# Mutations in a nanobody directed at a Thalassomonas Hpt domain-containing protein

Target, an Hpt domain-containing protein from Thalassomonas: MLDLYMQQSRLYLDEISAAVTEDSQDKWQDRCHKMKGAAGSIGLKQLHAKLVVAEKFTEGQNQKRQLLTEILALNDSAVAAFKSWLEQL

Starting nanobody, numbered sequentially along the chain: QVQLQESGGGLVQAGGSLRLSCKASGITVSSNVMTWYRQAPGKERELVALILRSGIINTVDSVKGRFTISRDNVQNTVYLEMNNLKPEDTAVYYCNALDGYTGKEYWGQGTQVTVSS

Backbone model:
Amino acid sequence: MLDLYMQQSRLYLDEISAAVTEDSQDKWQDRCHKMKGAAGSIGLKQLHAKLVVAEKFTEGQNQKRQLLTEILALNDSAVAAFKSWLEQL
Amino acid sequence: QVQLQESGGGLVQAGGSLRLSCKASGITVSSNVMTWYRQAPGKERELVALILRSGIINTVDSVKGRFTISRDNVQNTVYLEMNNLKPEDTAVYYCNALDGYTGKEYWGQGTQVTVSS
């Protein structure tokens, strides 16, 4: 459950980073879309909402790099909250 | 035969510093997503910091400003520099490699970090 998300999200984040380096809008959109799906599937609502916005983002490499940094931080917070929720069950 | 070998753990006073190393063989650190995890007694393993193949790093909020991940592609080694250590940082620290193409994951055996108050 969470272990699979942790593996999938790192793969997608890595590919999003590659899309920034390659300056590829198509790859950026595709990989953000995939990570959005993964986040949504386990109920990470705030991260999902952030990725909805990120998927449609068309600014340049520097802005995308900053947005990726924000996504990384939000993913950390989302996973921490999810783990805390699991401990209460 | 992939191996990740952590070192540099130990006992340190609160406020002190340690530098963990993860020497890799059988893979290249620059071709993997490299991650430090830690596991405290009775808790689930948690991600601490990662470095993507691009070189972009991320460090979780609880250790941001205190811990720094880096890699040395020549030595094929990943580091975790830990400063201003607190008792809550006490854990076994694990190095992890994730192959970005295959999704295959590799784990080290871990190194103990103990921070005394």
């Amino acid at each position: 459950m969470l272990d699979l998300y942790m593996q999938q999200s790192r793969l997608y984040l890595d590919e999003i980073s590659a899309a920034v380096t390659e300056d590829s809008q198509d790859k950026w959109q595709d990989r953000c879309h995939k990570m959005k799906g993964a986040a949504g599937s386990i109920g990470l609502k705030q991260l999902h909402a952030k990725l909805v916005v990120a998927e449609k983002f068309t600014e340049g490499q520097n802005q995308k790099r900053q947005l990726l940094t924000e996504i990384l931080a939000l993913n950390d917070s989302a996973v921490a909250a999810f783990k805390s929720w699991l401990e209460q069950l | 035969q992939v191996q990740l070998q952590e070192s540099g753990g130990g006992l340190v006073q609160a406020g002190g510093s340690l530098r963990l190393s993860c020497k890799a063989s059988g893979i290249t650190v620059s071709s993997n997503v490299m991650t430090w995890y830690r596991q405290a007694p009775g808790k689930e393993r948690e991600l601490v910091a990662l470095i993507l193949r691009s070189g972009i790093i991320n460090t979780v909020d609880s250790v941001k400003g205190r811990f720094t991940i880096s890699r040395d592609n020549v030595q094929n080694t990943v580091y975790l520099e830990m400063n201003n250590l607190k008792p809550e940082d006490t854990a076994v620290y694990y190095c992890n490699a994730l192959d970005g193409y295959t999704g295959k994951e590799y784990w080290g055996q871990g190194t103990q970090v103990t921070v005394s108050s």

All structures and outcomes here are computed, and none has been tested by experiment.

1. The nanobody mutation L52N, in CDR2, is predicted to be strongly deleterious. In the parent (the best design so far, here the starting one), L52 packs against target D14. The mutant yields no reliable model of the complex, so new contacts cannot be assigned, but the smaller, polar asparagine may be a poor substitute for leucine's nonpolar surface.

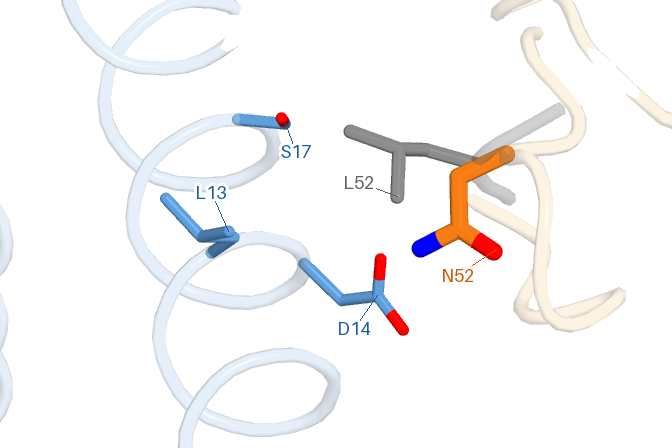
Close-up of L52N near target L13, D14 and S17, with the old side chain gray, the new one orange and target residues blue. Throughout, dashed lines are the polar contacts of just the one model drawn; the text follows the consensus of the predictions, so the two can differ.

2. R53H, also in CDR2, is predicted to carry a large penalty. The parent's R53 packs on target D14, makes a backbone hydrogen bond to it, and forms salt bridges with D14 and E15. The mutant cannot be placed with confidence. Histidine is shorter and mostly uncharged, so it probably serves this acidic patch poorly.

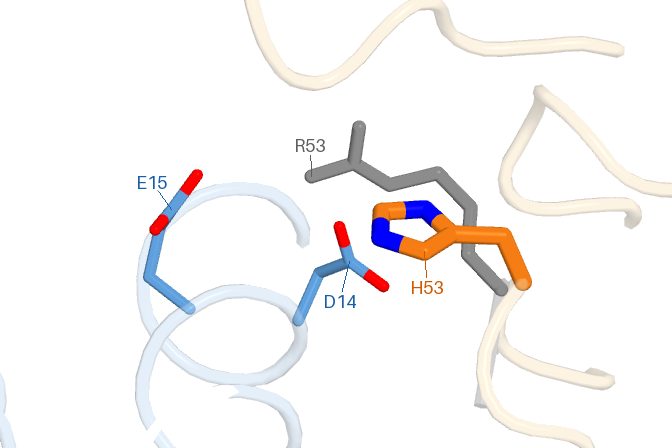
R53H laid onto the parent's pose, with target D14 and E15.

3. Together, N58H in CDR2 and G103K in CDR3 are predicted to be strongly beneficial. H58 keeps the asparagine's packing on target L72 and hydrogen bond to D76, and its ring adds packing on A73 and D76. K103 trades glycine's backbone hydrogen bond to target Q7 for packing on L11. Nanobody E105 gains a hydrogen bond to Q7, while framework L47 leaves target M6. Broader packing may explain the gain, though neither mutation can be credited alone. This mutant becomes the parent.

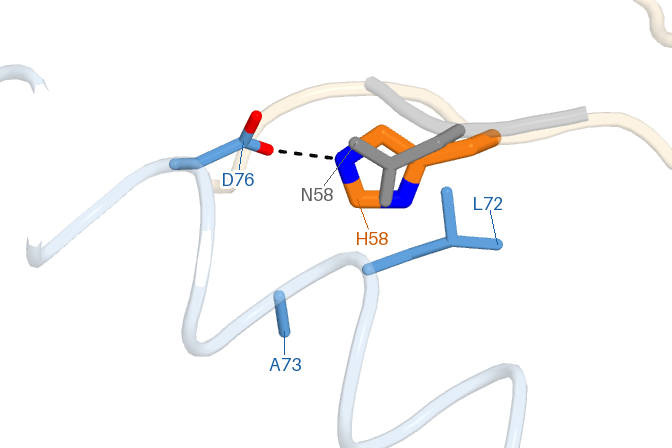
N58H with target L72, A73 and D76.

4. The CDR1 pair S30K and V33I is predicted to be beneficial. Position 30 has no stable contact with the target as either residue. V33 packs only on target D14, whereas the larger isoleucine also reaches R10 and L11, and nanobody I56 gains packing on target R65. The contacts point to better filling at position 33, although the mutations are not tested separately. Both are carried forward.

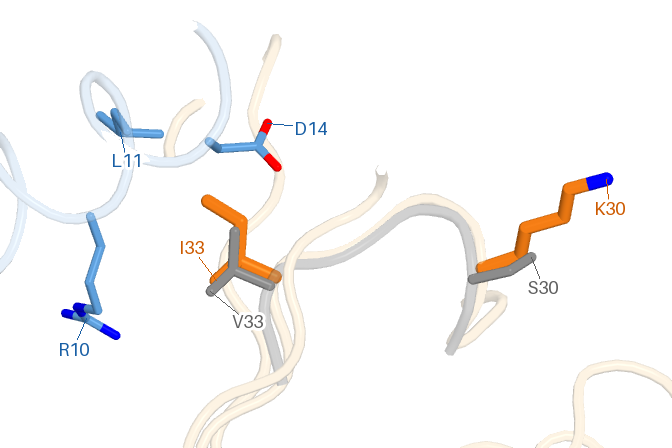
V33I and S30K, with target R10, L11 and D14.

5. Combining H58W with N96E in CDR3 is predicted to be highly deleterious. Tryptophan packs on target L72, A73 and D76 but loses histidine's hydrogen bond to D76. E96 turns a hydrogen bond with target R10 into a salt bridge, and nanobody T35 gains a hydrogen bond to R10. Elsewhere, nanobody R45 loses its backbone hydrogen bond to target K83, and I56 leaves R65. The new charge pair apparently cannot offset these losses.

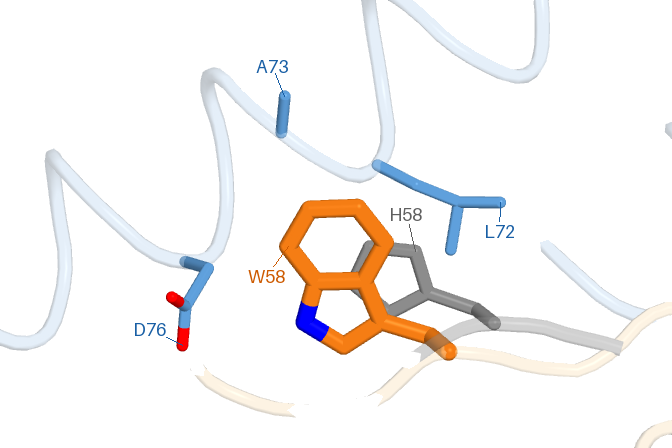
H58W with target L72, A73 and D76.

6. For I33L with H58V, the prediction is strongly deleterious. The parent uses I33 against target R10, L11 and D14, and H58 against L72 and D76, but no dependable arrangement emerges for the mutant. Valine cannot supply the side-chain hydrogen bond to D76, and leucine branches differently from isoleucine. Either change could be responsible.

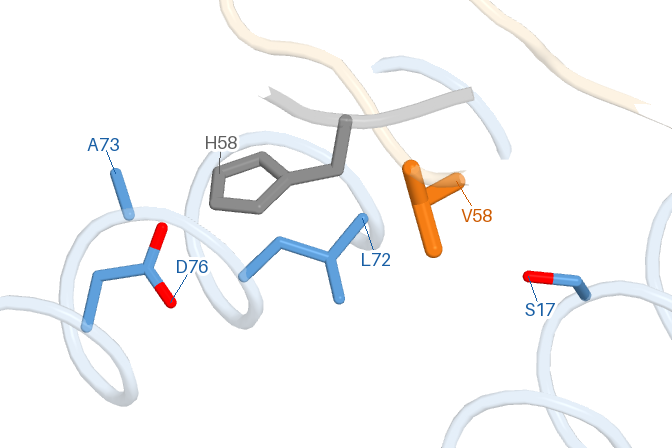
H58V with target S17, L72, A73 and D76.

7. The CDR2 mutations L52Q and I56Q are predicted to be deleterious. Q52 still packs on target D14 and adds hydrogen bonds to S17 and the L13 backbone. Q56 hydrogen-bonds to target S17 and R65 and retains packing on R65, but gives up isoleucine's packing on S17 and L68. Nanobody I33 and L50 also lose their packing on target R10, as does S54 on S17. The added hydrogen bonds seem a poor exchange for close packing.

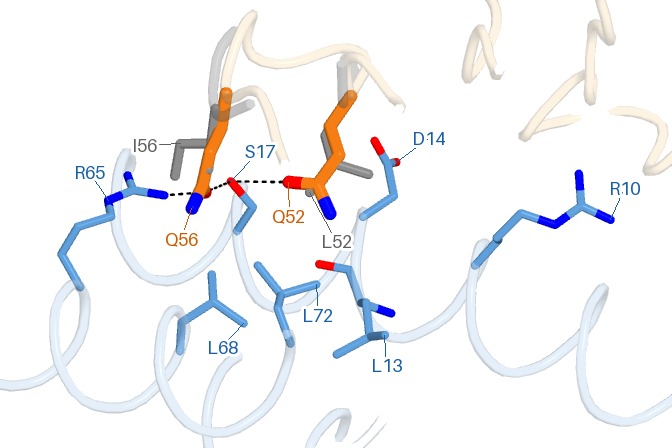
I56Q and L52Q among target R10, L13, D14, S17, R65, L68 and L72.

8. A strongly deleterious effect is predicted for R53L with D99T in CDR3. L53 preserves the backbone hydrogen bond and packing with target D14 but cannot form the salt bridge. D99 only grazes target L11, and threonine makes no lasting contact. The lost positive charge is the likelier cause, consistent with R53H, though D99T may contribute.

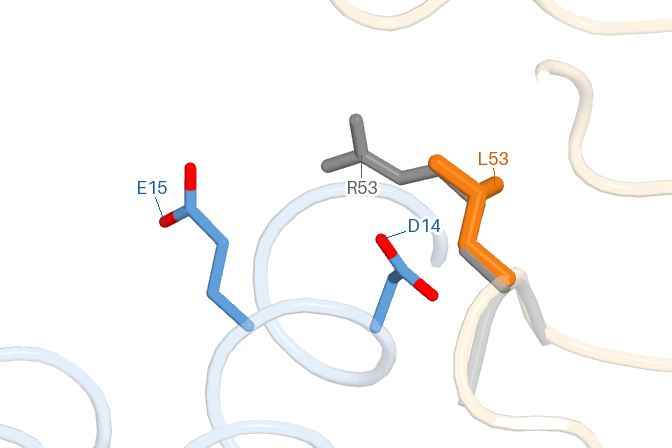
R53L with target D14 and E15.

9. S54Y in CDR2, paired with L98V in CDR3, is predicted to be markedly deleterious. Tyrosine packs on target A18 and T21, abandoning serine's hydrogen bond and packing with S17. L98 lies against target Q7, R10 and L11, whereas the shorter valine only brushes R10 and L11. Nanobody H58 loses its hydrogen bond to D76, and I33 and I56 lose some packing. Gains elsewhere, including a salt bridge from nanobody K103 to target E15, appear not to compensate.

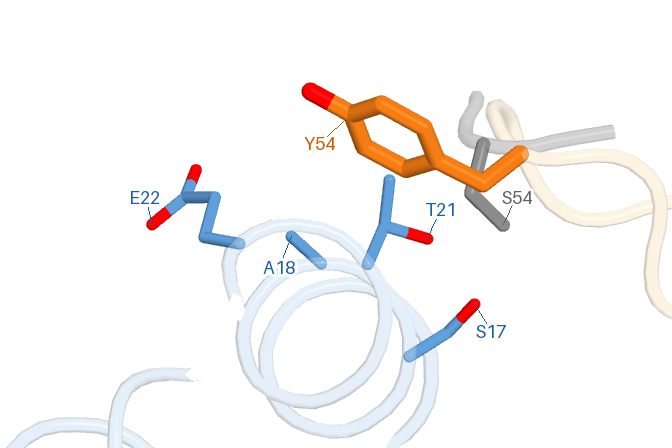
S54Y with target S17, A18, T21 and E22.

10. S31K, in CDR1, is predicted to be neutral. Neither serine nor lysine engages the target steadily, so the added charge presumably has no partner. The parent is retained.

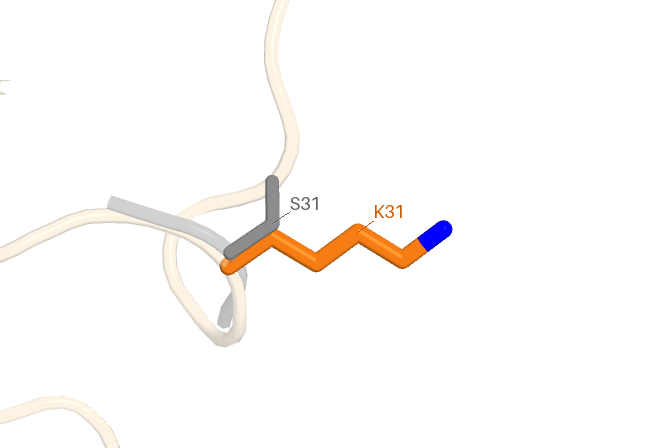
S31K, with no target residue close enough to be drawn.

11. On its own, H58R is predicted to be deleterious. Arginine packs on target L72, A73 and D76 and replaces the hydrogen bond to D76 with a salt bridge, while nanobody S54 loses packing on target S17. The contacts do not readily explain the decline; perhaps the compact ring fits better than a long, flexible chain.

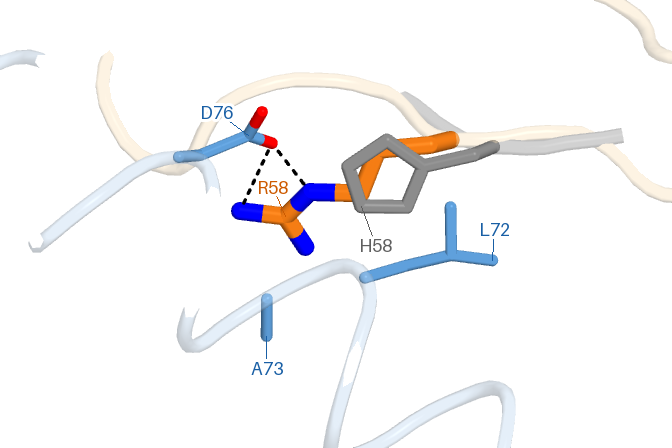
H58R with target L72, A73 and D76.

12. The mutant carrying L52K and L98T is predicted to be severely deleterious. It replaces the leucine on target D14 and the leucine on Q7, R10 and L11, and the resulting complex is too uncertain to interpret. Lysine might be expected to suit D14, yet this result agrees with the other polar substitutions at position 52. L98T could also account for it.

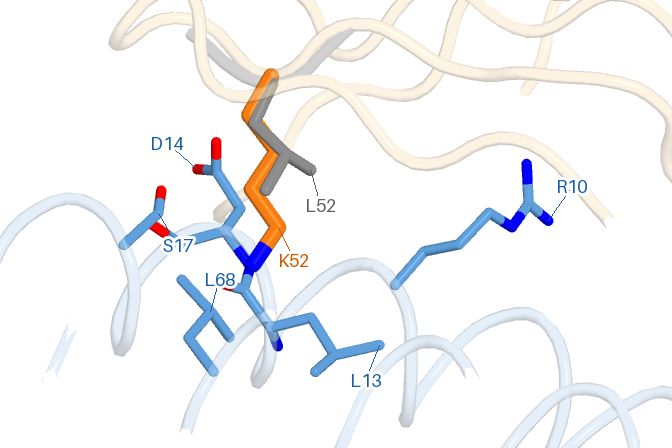
L52K laid onto the parent's pose, with target R10, L13, D14, S17 and L68.

13. When L98T is combined with K103R, the predicted effect is again strongly deleterious. Like valine, threonine at 98 makes only marginal contact with target R10 and L11. R103 keeps the packing on L11 and adds a backbone hydrogen bond to Q7, but nanobody N96 loses its hydrogen bond to R10, and I56 leaves R65. Shortening residue 98 is the plausible cause, although it is never tested alone.

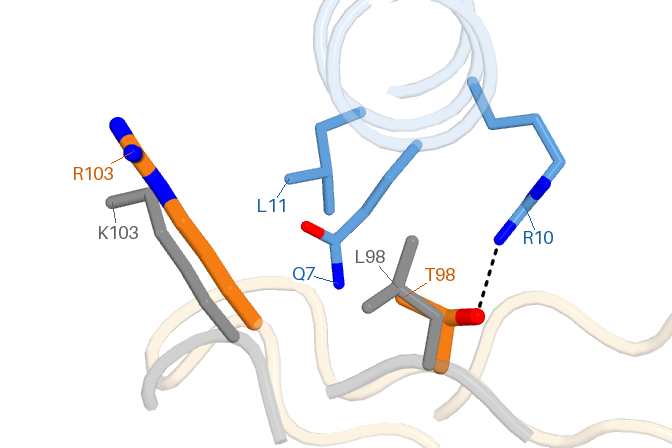
L98T and K103R with target Q7, R10 and L11.

14. G100K, in CDR3, is predicted to make little difference. Glycine scarcely contacts target L11, whereas lysine forms a salt bridge with E15. Nanobody L52 gains packing on target L13 and K103 a backbone hydrogen bond to Q7, while L50 leaves R10. The new charge pair may be too exposed to add much, and the mutation is not kept.

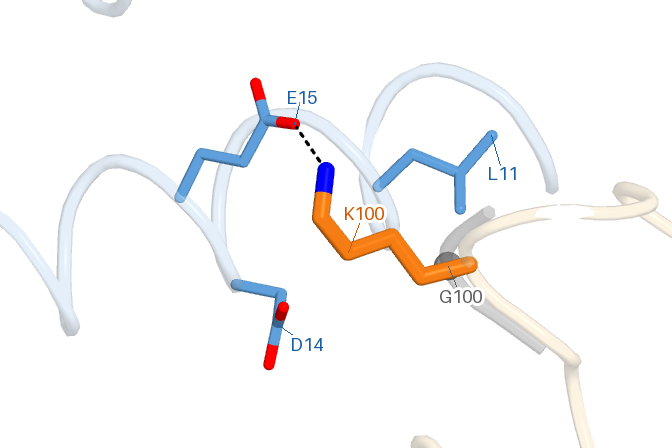
G100K with target L11, D14 and E15.

15. The single mutation I56F is predicted to be beneficial. Isoleucine packs on target S17, R65 and L68; phenylalanine gives up S17 but extends along the R65 and L68 helix to T69 and L72. A broad nonpolar ring appears to suit this surface, in keeping with the decline when glutamine occupies the position in mutant 7. This mutant becomes the parent.

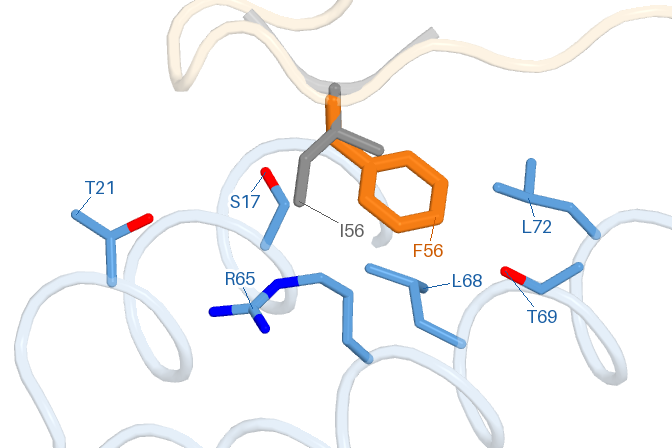
I56F with target S17, T21, R65, L68, T69 and L72.

16. For R53K, the prediction is neutral. Lysine reproduces arginine's backbone hydrogen bond, packing and salt bridge with target D14. Set beside the histidine and leucine mutants, this suggests that a long, positively charged side chain is what matters. The parent keeps R53.

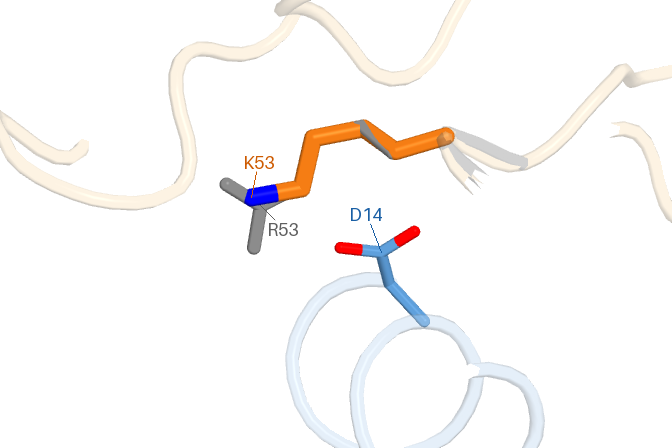
R53K with target D14.

The best design overall is mutant 15, which carries S30K, V33I, I56F, N58H and G103K. Its interface is modelled with confidence and is predicted to be far better than that of the starting nanobody.

Final sequence: QVQLQESGGGLVQAGGSLRLSCKASGITVKSNIMTWYRQAPGKERELVALILRSGFIHTVDSVKGRFTISRDNVQNTVYLEMNNLKPEDTAVYYCNALDGYTKKEYWGQGTQVTVSS

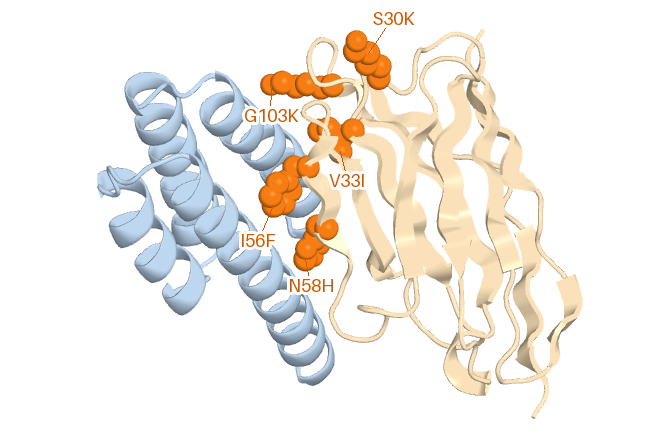
The final complex, with the target pale blue, the nanobody pale orange and side chains that differ from the start as orange spheres.

The predictions favor a binder that packs closely against two helical stretches of the target. Along Q7 to S17, they favor nonpolar side chains at nanobody positions 33, 52 and 98, with isoleucine at 33 and leucine at the other two. Target D14 calls for arginine or lysine at 53, and a small hydrogen-bonding serine at 54 appears to suit S17. In the final model, target R10 is held by nanobody Y37, N96 and E105, while K103 covers L11. Along target R65 to D76, the predictions favor phenylalanine at 56 and histidine at 58, which combines packing on L72 with a hydrogen bond to D76.

The predictions argue against polar residues at 52 and 56, loss of the positive charge at 53, bulk at 54, shorter side chains at 98 and the tested replacements for H58, although several of these preferences rest on paired mutations. Extra lysines at 31 or 100 bring no predicted gain, and new salt bridges or hydrogen bonds are not favored when they come at the cost of existing packing.